# What makes a nanobody fit the CapF C-terminal domain? Worked questions

The target is the capsular polysaccharide assembling protein CapF, C-terminal domain-containing protein, from Bacteria candidate phyla.

Target sequence: MDGLTFGVVEKPVYVRRDDRGVFEELINTGRWESVIAGRMAEGAVMGHHYHHHTIVFFFLLEGRSRIITVDVDTKARHEYEIRAGQGFVFRPSEARAIIHREDVRFLMLKSHRFDPQAPDLIDYQVS

Starting nanobody, with residues numbered sequentially along each chain as shown: EVQLVESGGGVVQPGGSLRLSCVASRITVSRTIMAWYRQTPGNQRDWLATILSSGIIYYADSVKGRFTVSRDNAKNTVYLQMNSLRPEDTALYYCRDNAHSYWGQGTLVTVSS

Predicted structure:
């Protein structure tokens, strides 16, 4: 796990500011095989699944989102609010819904690349 | 219990087309990862395509551009449209949900010269 901490990422690991702009290191732990960037409209919902093995880091570049998790093993349910500059590291067992409260821009990193012959995605409706 | 029933197979000439159907019960295809496979006697089952619950579709290189997956959520059915069929496409075709560990009987496609 290389020091990876699950749950809310409240701020970038490191921020440098100068006259040219801002450089932000969002995460420097974990092993990542897939990097996804995206945009979604206010009201869009992502997730409704969990994984057997894949760890997911979600990070908001712009906007706000509500995150609901249900751990499929324990059934523990939690809700979080995150905004631009924050993120979340999901355990594989955490089924989630990510509900966008505004138009968002985001990054998503996955510990395992998707294999369409043996998908590590299990549908789970989060309410 | 989950049931997946494949149909639409038949005999067709090279270059022809067929549309296979996979009717599901006890699962909802729009909420389930579904896939198509085929098998010839004495060989392993070959993966052909996967459709995610989101609607994103992946194809094996051997069928990309010739085969198309779609689904009709109201009929709880997944389709495999097969175009430009070749003799090597002769096989027993199966659909499968991501969690299903057993295979059904499939539907036979014969591409005869």
């Amino acid at each position: 796990m290389d020091g990876l901490t699950f749950g809310v990422v409240e701020k970038p690991v490191y921020v440098r500011r100068d006259d040219r702009g801002v450089f932000e290191e969002l995460i420097n732990t974990g092993r990542w095989e897939s990097v996804i960037a995206g945009r979604m409209a206010e009201g869009a919902v992502m997730g409704h699944h969990y994984h057997h093995h894949t760890i997911v880091f979600f990070f908001l570049l712009e906007g706000r989102s509500r995150i609901i998790t249900v751990d499929v093993d324990t059934k523990a349910r939690h809700e979080y609010e995150i905004r631009a500059g924050q993120g979340f590291v999901f355990r594989p067992s955490e089924a989630r819904a990510i509900i966008h409260r505004e138009d968002v821009r985001f990054l998503m990193l996955k510990s395992h690349r998707f294999d369409p012959q043996a998908p590590d995605l299990i549908d789970y409706q989060v309410s | 219990e989950v049931q997946l029933v494949e149909s639409g197979g038949g005999v067709v000439q090279p270059g022809g087309s067929l549309r296979l159907s996979c009717v599901a019960s006890r699962i909802t295809v729009s909420r389930t990862i579904m896939a198509w496979y085929r098998q010839t006697p004495g060989n392993q089952r070959d993966w052909l395509a996967t459709i995610l619950s989101s609607g994103i579709i992946y194809y094996a290189d051997s069928v990309k551009g010739r085969f198309t997956v779609s689904r009709d959520n109201a009929k709880n059915t997944v389709y495999l449209q097969m175009n430009s069929l070749r003799p090597e496409d002769t096989a027993l075709y199966y659909c499968r949900d991501n969690a299903h560990s057993y295979w059904g009987q499939g539907t036979l496609v014969t591409v005869s010269s």

The structures are models and the binding effects are predictions from scoring them; nothing here was measured.

## 1. T32N

Thr32 sits in CDR1 of the nanobody, where it makes only slight contact with the target's Asp123. The first candidate carries T32N, replacing a small polar residue with another that bears an amide. Does the amide help beside Asp123?

The candidate is predicted to bind worse than the parent sequence, so Thr32 stays. The model gives no reliable placement for Asn32, and no new contacts can be read. Because Thr32 did so little to begin with, the contacts don't explain the result.

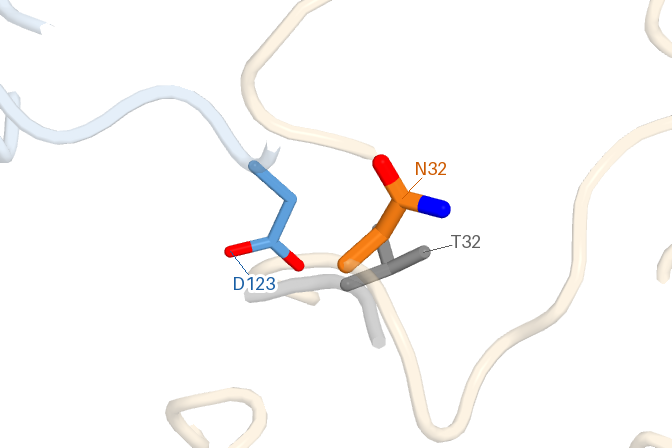
Close-up of T32N in the nanobody near the target's Asp123, with the old side chain gray, the new one orange and the target's residues blue. Only one of the repeated predictions is pictured each time, with dashes for its possible hydrogen bonds; the text goes by what most predictions agree on, which may be fewer bonds.

## 2. Y58M

Tyr58, in CDR2, lays its side chain against the target's Phe114 and Pro116. The mutation Y58M swaps the aromatic ring for a flexible, greasy chain. Can methionine cover the same two residues?

Y58M is predicted to weaken binding, and the parent sequence keeps Tyr58. The interface around Met58 is not modelled with confidence. A likely reason is that methionine lacks both the flat ring and the hydroxyl that tyrosine offers here.

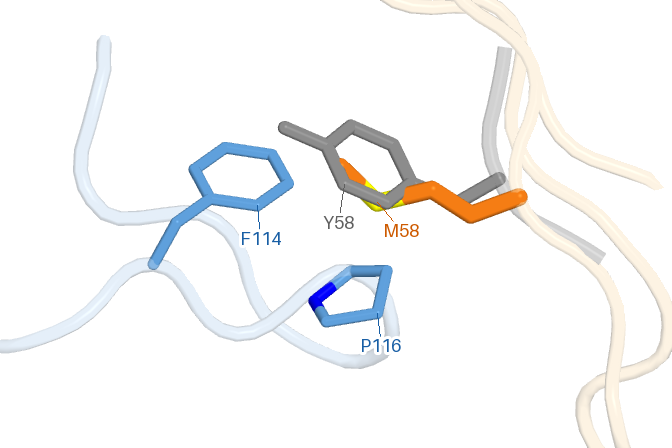
Close-up of Y58M in the nanobody near the target's Phe114 and Pro116.

## 3. S53D and Y58F

Two CDR2 residues change together. Ser53 hydrogen-bonds to the target's Asp123, and Tyr58 packs against Phe114 and Pro116. S53D introduces a negative charge, while Y58F keeps the ring and removes only the hydroxyl. What should the pair do?

This candidate is predicted to bind more weakly than the parent sequence, which is unchanged. Neither new side chain has a trustworthy position in the model. Asp53 would probably be repelled by the target's Asp123, since both are negatively charged, but the pair can't tell us how much each mutation matters.

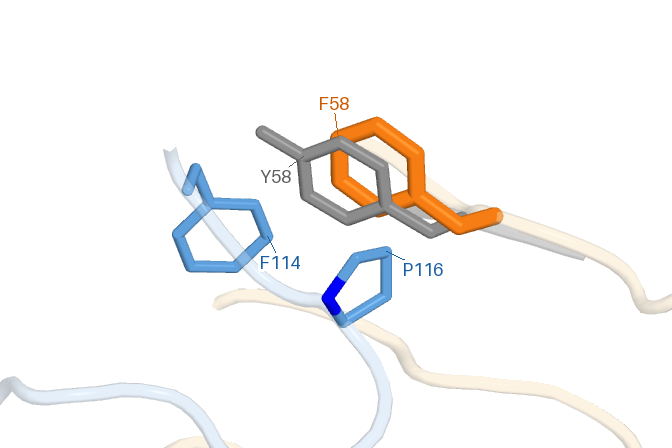
Close-up of Y58F in the nanobody near the target's Phe114 and Pro116.

## 4. R31H and L52W

In CDR1, Arg31 lightly touches the target's Asp123 and Gln125. In CDR2, Leu52 packs on Phe114. The next candidate combines R31H, which shortens the side chain and reduces its positive charge, with L52W, which adds a large aromatic group. Is more surface at position 52 worth the change at 31?

Predicted binding is worse, and both mutations are dropped. The model doesn't settle on contacts for His31 or Trp52. Tryptophan may simply be too bulky for the space leucine fills, though the change at Arg31 could equally contribute.

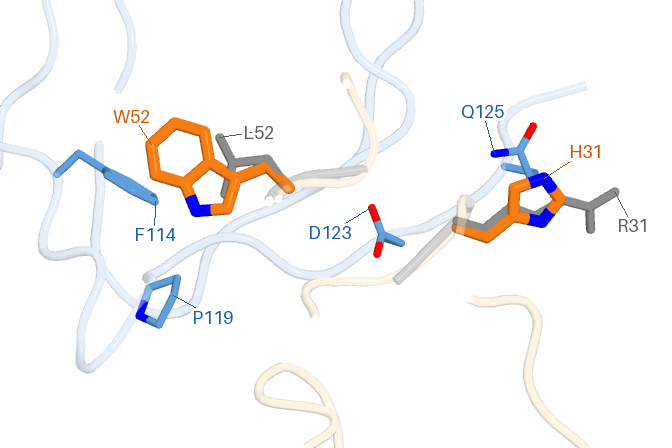
Close-up of L52W and R31H, laid onto the earlier design's pose, near the target's Phe114, Pro119, Asp123 and Gln125.

## 5. S53E and Y58I

The parent sequence still has Ser53 hydrogen-bonded to the target's Asp123 and Tyr58 packed on Phe114 and Pro116. Here S53E brings in a longer acidic side chain, and Y58I replaces the ring with a branched aliphatic one. Would either suit its neighbors?

The candidate is predicted to bind worse, so neither mutation is kept. No dependable contacts emerge for Glu53 or Ile58. As with an aspartate at 53, a second negative charge beside Asp123 is a plausible problem, but the loss of the tyrosine is tested at the same time.

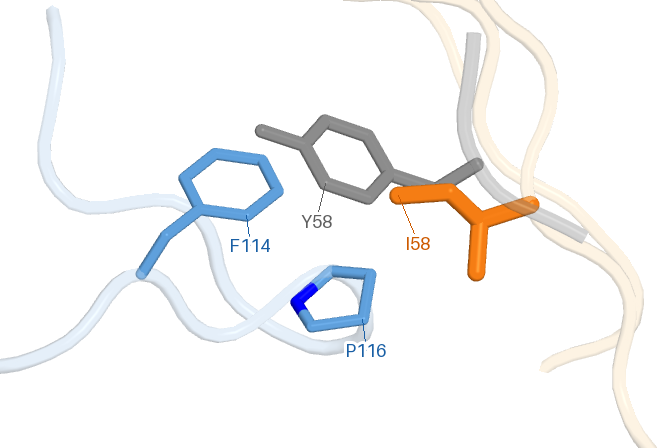
Close-up of Y58I in the nanobody near the target's Phe114 and Pro116.

## 6. L52K and Y58N

Leu52 and Tyr58 both rest on the target's Phe114, and Tyr58 also reaches Pro116. L52K puts a charged side chain on this greasy patch, and Y58N puts a small polar one there. Can polar chemistry replace hydrophobic cover?

The prediction is weaker binding, and the parent sequence stands. The model finds no reliable arrangement for Lys52 or Asn58. Both mutations remove nonpolar surface facing Phe114, which probably costs packing; how the cost divides between them is unknown.

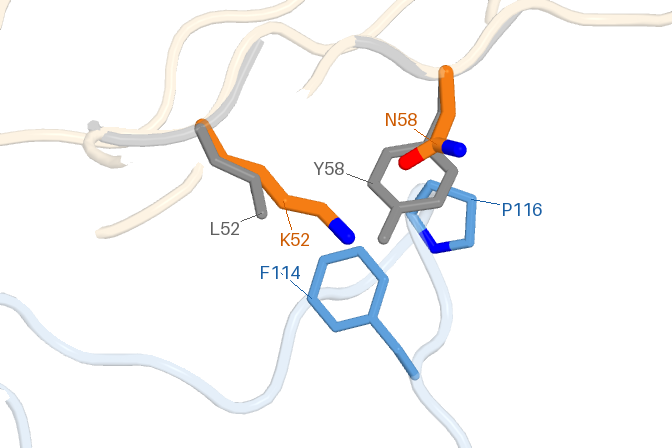
Close-up of L52K and Y58N, laid onto the earlier design's pose, near the target's Phe114 and Pro116.

## 7. I33K, L52A and S53R

Three nanobody residues change at once. Ile33 in CDR1 packs on the target's Pro119 and Leu121, Leu52 packs on Phe114, and Ser53 hydrogen-bonds to Asp123. The mutations are I33K, L52A and S53R. Might a positive charge near Asp123 make up for the lost hydrophobic side chains?

The candidate is predicted to bind more weakly than the parent sequence, and all three mutations are left behind. None of the new residues is placed with confidence. Lysine and alanine are likely poor substitutes for greasy side chains facing proline, leucine and phenylalanine, though the effect of Arg53 can't be separated.

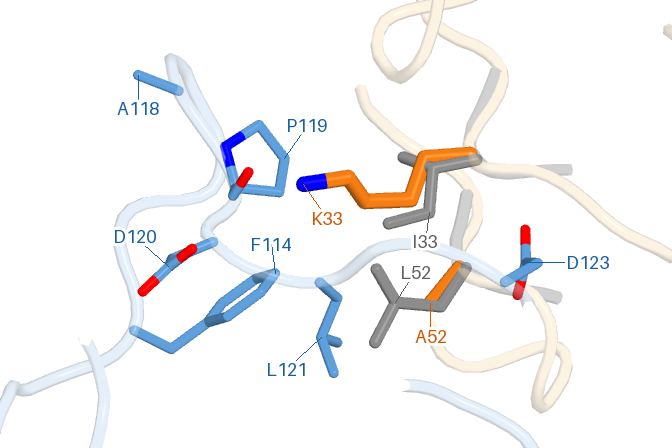
Close-up of I33K and L52A, laid onto the earlier design's pose, near the target's Phe114, Ala118, Pro119, Asp120, Leu121 and Asp123.

## 8. T32H, Y58W and N98I

This candidate spans all three CDRs. Thr32 lightly touches the target's Asp123, Tyr58 packs on Phe114 and Pro116, and Asn98 in CDR3 uses its side chain to hydrogen-bond to the backbone of Leu121. The mutations are T32H, Y58W and N98I. Does a larger aromatic ring at 58 pay for the other changes?

It is predicted to bind worse, so the parent sequence is retained. The new side chains have no clear contacts in the model. One probable cost is at position 98, where isoleucine's side chain cannot form a hydrogen bond, but the three effects remain entangled.

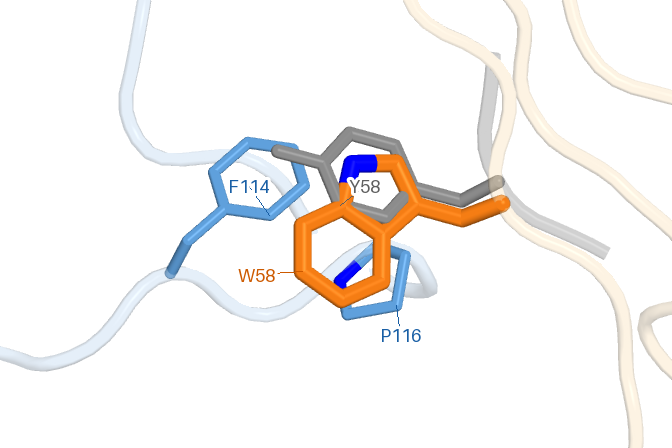
Close-up of Y58W in the nanobody near the target's Phe114 and Pro116.

## 9. T32R and S53Y

Thr32 and Ser53 both lie near the target's Asp123; the first only grazes it, while the second hydrogen-bonds to it. T32R offers a positive charge to that aspartate, and S53Y exchanges a tiny side chain for a large aromatic one. Is the attraction of opposite charges enough?

Predicted binding is again weaker, and neither mutation is carried forward. The model shows no convincing contacts for Arg32 or Tyr53. Tyrosine's much greater size may crowd a site that held serine, but this pairing cannot show which mutation is responsible.

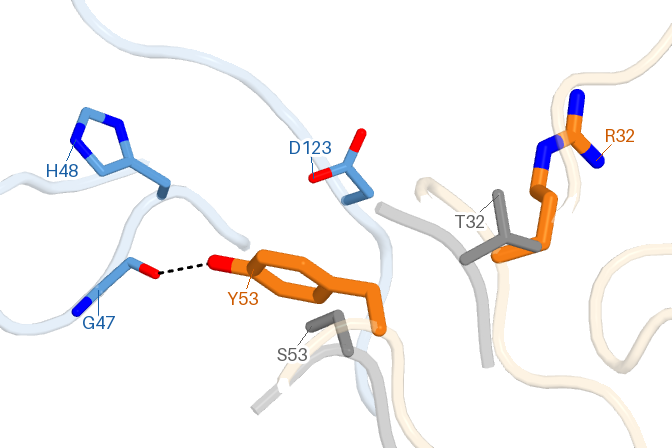
Close-up of S53Y and T32R in the nanobody near the target's Gly47, His48 and Asp123.

## 10. T32N, I33W and L52M

T32N returns, this time with two hydrophobic exchanges. In the parent sequence, Thr32 barely meets the target's Asp123, Ile33 packs on Pro119 and Leu121, and Leu52 packs on Phe114. I33W adds a large aromatic side chain, and L52M a longer, more flexible one. Does the company change the result for Asn32?

This candidate is predicted to bind better, and all three mutations join the parent sequence. Trp33 now packs on Ala118 and Pro119, and its side chain hydrogen-bonds to the backbone of Pro119. Met52 covers Pro119 as well as Phe114, Asn32 still only grazes Asp123, and Ser53 loses its hydrogen bond to Asp123. The added contacts of Trp33 and Met52 probably outweigh that loss, although the three mutations are not tested separately.

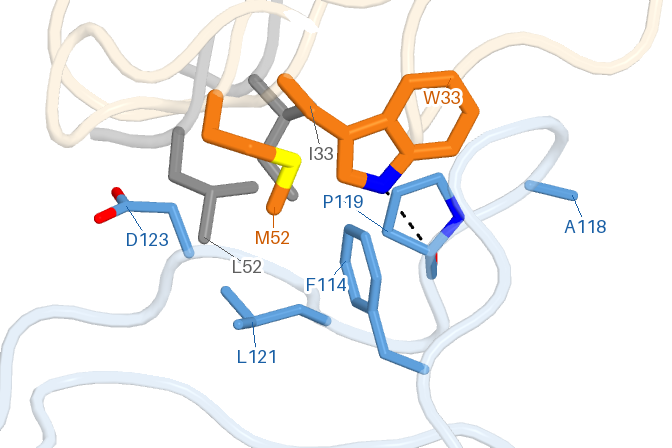
Close-up of I33W and L52M in the nanobody near the target's Phe114, Ala118, Pro119, Leu121 and Asp123.

## 11. R31I

In the updated parent sequence, Arg31 in CDR1 packs on the target's Gln125 and hydrogen-bonds to it. R31I substitutes a shorter, wholly nonpolar side chain. Can hydrophobic contact alone do the job?

R31I is predicted to bind far more weakly, so Arg31 remains. Ile31 has no reliable placement in the model. Its side chain can neither hydrogen-bond to Gln125 nor carry a charge, which is the likely reason, and as the only mutation it shows how much rests on this position.

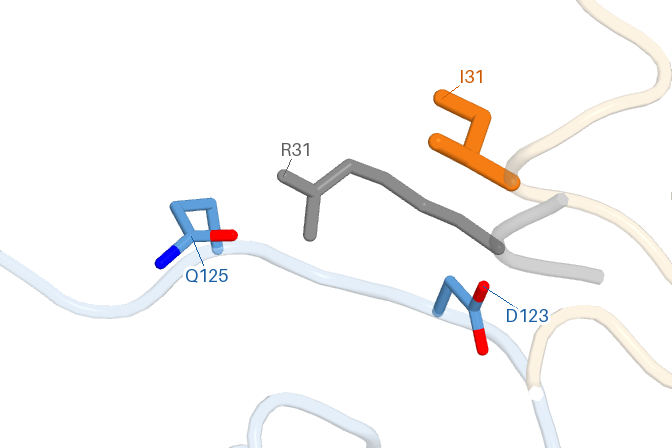
Close-up of R31I in the nanobody near the target's Asp123 and Gln125.

## 12. R31K and N98E

Arg31 packs on and hydrogen-bonds to the target's Gln125, while the side chain of Asn98 hydrogen-bonds to the backbone of Leu121. R31K preserves the positive charge, and N98E adds a negative one in CDR3. Is keeping the charge at 31 enough?

The pair is predicted to weaken binding greatly, and the parent sequence is unchanged. Neither Lys31 nor Glu98 settles into identifiable contacts. Glutamate is longer than asparagine and charged, so it may fit poorly near Leu121, but the lysine could be just as much to blame.

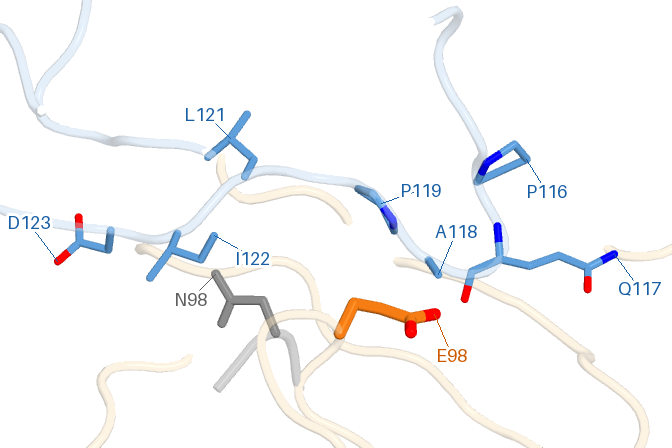
Close-up of N98E, laid onto the earlier design's pose, near the target's Pro116, Gln117, Ala118, Pro119, Leu121, Ile122 and Asp123.

## 13. M52L

Met52 in CDR2 packs on the target's Phe114 and Pro119. M52L restores the leucine of the starting nanobody, but now beside Trp33. Are the two hydrophobic residues interchangeable here?

The prediction is much weaker binding, and Met52 stays. The model offers no dependable contacts for Leu52. Since both residues are nonpolar, shape is the likelier cause: leucine is shorter and branched, and may not cover both target residues as methionine does.

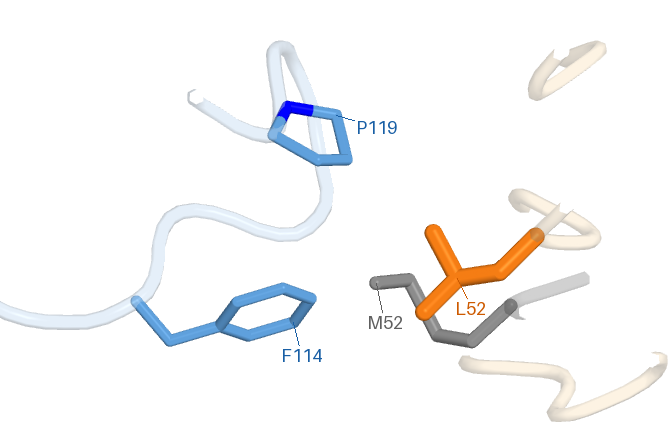
Close-up of M52L in the nanobody near the target's Phe114 and Pro119.

## 14. R31Q

Arg31 still packs on and hydrogen-bonds to the target's Gln125. R31Q keeps a polar side chain able to hydrogen-bond, but it is shorter and has no charge. Is polarity sufficient at this spot?

R31Q is predicted to bind far worse than the parent sequence, which keeps its arginine. Gln31 is not confidently positioned. Tested alone, the mutation suggests that hydrogen-bonding ability is not enough, and that arginine's length, its charge or both matter.

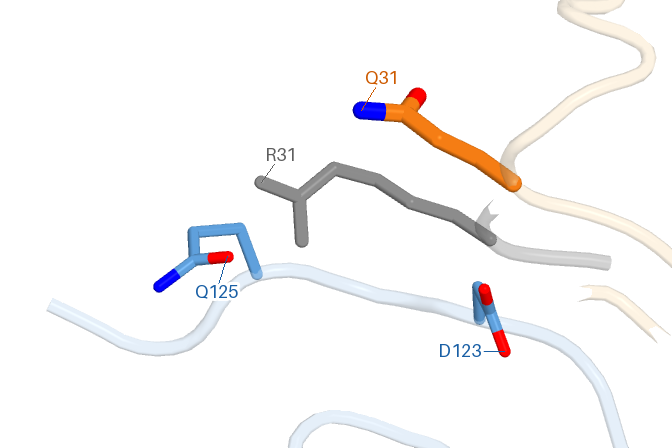
Close-up of R31Q in the nanobody near the target's Asp123 and Gln125.

## 15. N98P

Asn98 in CDR3 hydrogen-bonds through its side chain to the backbone of the target's Leu121. N98P gives up that side chain for proline's rigid, nonpolar ring. What might be lost or gained?

N98P is predicted to strengthen binding greatly, and it enters the parent sequence. Pro98 packs on the target's Ile122, and its own backbone hydrogen-bonds to His52. Elsewhere, Asn32 gains a hydrogen bond to the backbone of Asp123, while Arg31 gives up its bond to Gln125. A nonpolar ring suits Ile122, and proline's rigidity may also help hold the loop in place.

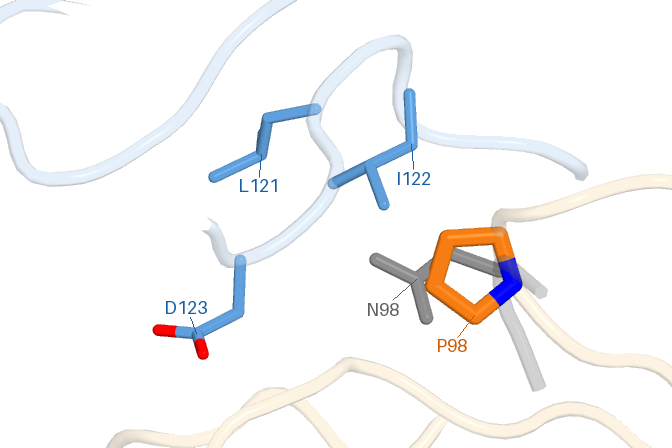
Close-up of N98P in the nanobody near the target's Leu121, Ile122 and Asp123.

## 16. R31Y, Y58F and A99S

Arg31 now packs on the target's Asp123 and Gln125 and forms a salt bridge with Asp123. Tyr58 packs on Phe114 and Pro116, and Ala99 in CDR3 lightly touches His52. The mutations are R31Y, Y58F and A99S. Can an aromatic residue stand in for the arginine?

The candidate is predicted to bind far more weakly, and none of the three is kept. Phe58 still packs on Phe114 and Pro116, but Tyr31 only brushes Asp123, Ser99 has no lasting contact, and Pro98 loses its contacts with His52 and Ile122. Losing the salt bridge is a likely part of the cost, though the mutations were not separated.

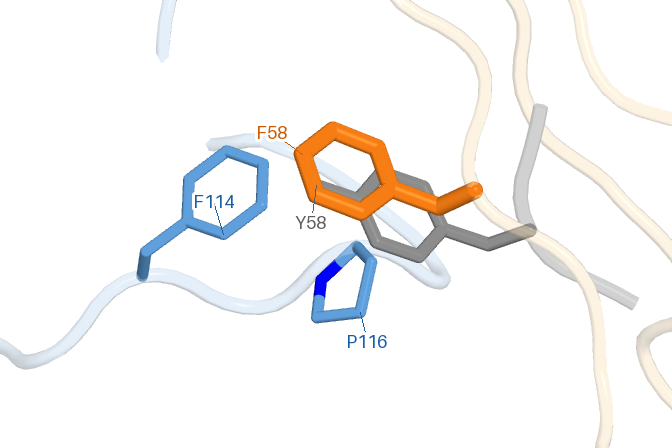
Close-up of Y58F in the nanobody near the target's Phe114 and Pro116.

## 17. I56D and A99R

Ile56 in CDR2 has no steady contact with the target, and Ala99 in CDR3 lightly touches His52. I56D places an acidic residue at the first position, and A99R a long, positively charged one at the second. Do these edges of the interface have anything to offer?

The pair is predicted to bind more tightly, and both mutations are carried forward. Arg99 now packs on the target's Ile122, while Asp56 still makes no steady contact. The carbon-rich part of arginine's long side chain can plausibly cover isoleucine where alanine is too small, but the share due to Asp56 is unknown.

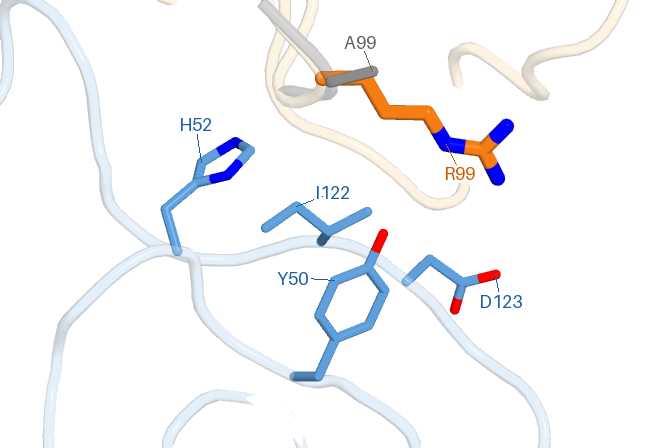
Close-up of A99R in the nanobody near the target's Tyr50, His52, Ile122 and Asp123.

## 18. R31K and T50D

Arg31 packs on the target's Asp123 and forms a salt bridge with it. Thr50 in CDR2 hydrogen-bonds through its side chain to the backbone of Pro116 and packs on Pro119. R31K retains the positive charge, and T50D brings in a negative one. Would the interface tolerate both?

Binding is predicted to be far weaker, so the parent sequence holds. The model cannot place Lys31 or Asp50 reliably. A charged aspartate probably packs less well on Pro119 than threonine does, but the lysine may also contribute.

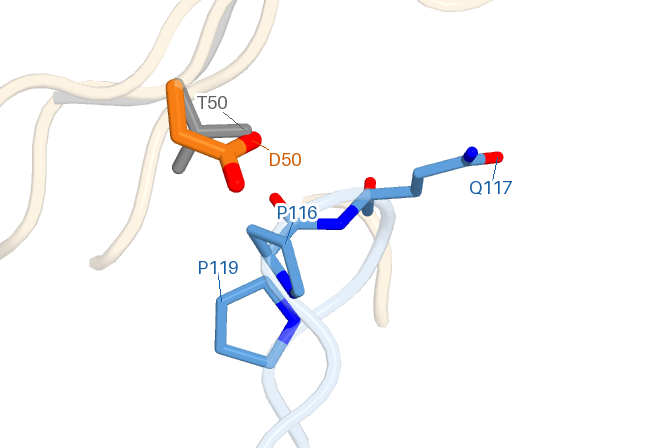
Close-up of T50D, laid onto the earlier design's pose, near the target's Pro116, Gln117 and Pro119.

## 19. W33F, M52L and Y58I

Trp33 packs on the target's Ala118, Pro119 and Leu121, and its side chain hydrogen-bonds to the backbone of Pro119 and Leu121. Met52 packs on Phe114 and Pro119, and Tyr58 on Phe114 and Pro116. W33F, M52L and Y58I leave all three positions hydrophobic. Is that enough?

This candidate is predicted to bind far worse, and its mutations are rejected. No trustworthy contacts appear for the new residues. Phenylalanine's side chain cannot make tryptophan's hydrogen bonds, a likely cost, but the other two mutations may contribute as well.

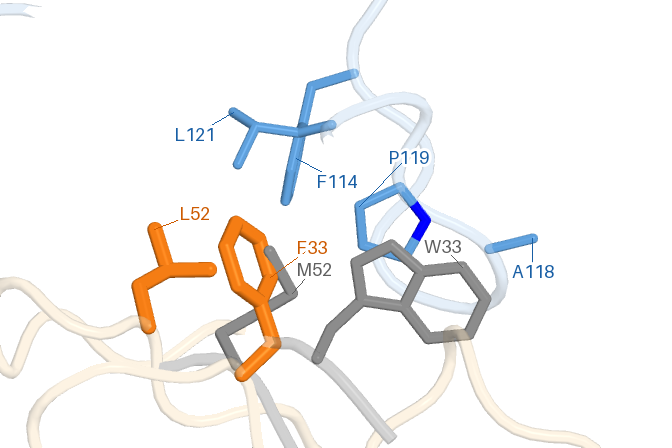
Close-up of W33F and M52L in the nanobody near the target's Phe114, Ala118, Pro119 and Leu121.

## What does this target want from a binder?

The best design overall is the parent sequence that took up I56D and A99R. It also carries T32N, I33W, L52M and N98P, and is predicted to bind far more tightly than the starting nanobody.

Final sequence: EVQLVESGGGVVQPGGSLRLSCVASRITVSRNWMAWYRQTPGNQRDWLATIMSSGDIYYADSVKGRFTVSRDNAKNTVYLQMNSLRPEDTALYYCRDPRHSYWGQGTLVTVSS

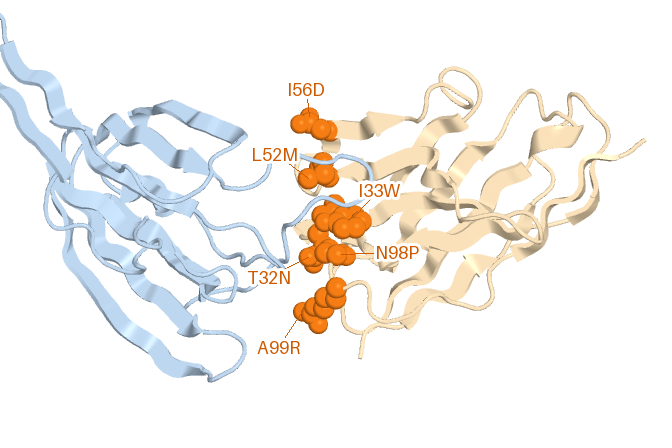
The whole final complex, with the target pale blue, the nanobody pale orange and the side chains that differ from the start shown as orange spheres.

The predictions favor a nanobody that covers the target's greasy loop residues while meeting Asp123 with positive charge. Position 31 wants arginine: isoleucine and glutamine each do far worse alone, and histidine, lysine and tyrosine appear only in weaker combinations. Lysine's failures suggest that charge may not be sufficient, though it was never tested alone.

Positions 33, 52 and 58 form the hydrophobic center. Tryptophan at 33 offers both packing and hydrogen bonds to the target's backbone. Methionine is favored over leucine at 52 once Trp33 is present. Tyrosine at 58 outlasts every replacement, though only methionine was tried there alone. Small or charged side chains at 33 and 52 are best avoided, with the caution that they were tested in groups.

In CDR3, proline at 98 has the clearest support, since it was tested alone and brings contacts with His52 and Ile122. Arginine at 99 adds cover for Ile122, but its benefit is not separated from that of Asp56, which doesn't steadily touch the target.

Around these, Thr50 and the unmutated framework residues Tyr37 and Trp47 engage the stretch from Pro116 to Pro119, and are sensible to keep. Asn32 helps only in context: it is predicted to be worse alone in the starting nanobody, yet it hydrogen-bonds to the backbone of Asp123 in the final one. At 53, serine is the safer choice even though its hydrogen bond to Asp123 proved dispensable; acidic, arginine and tyrosine replacements all came in weaker combinations.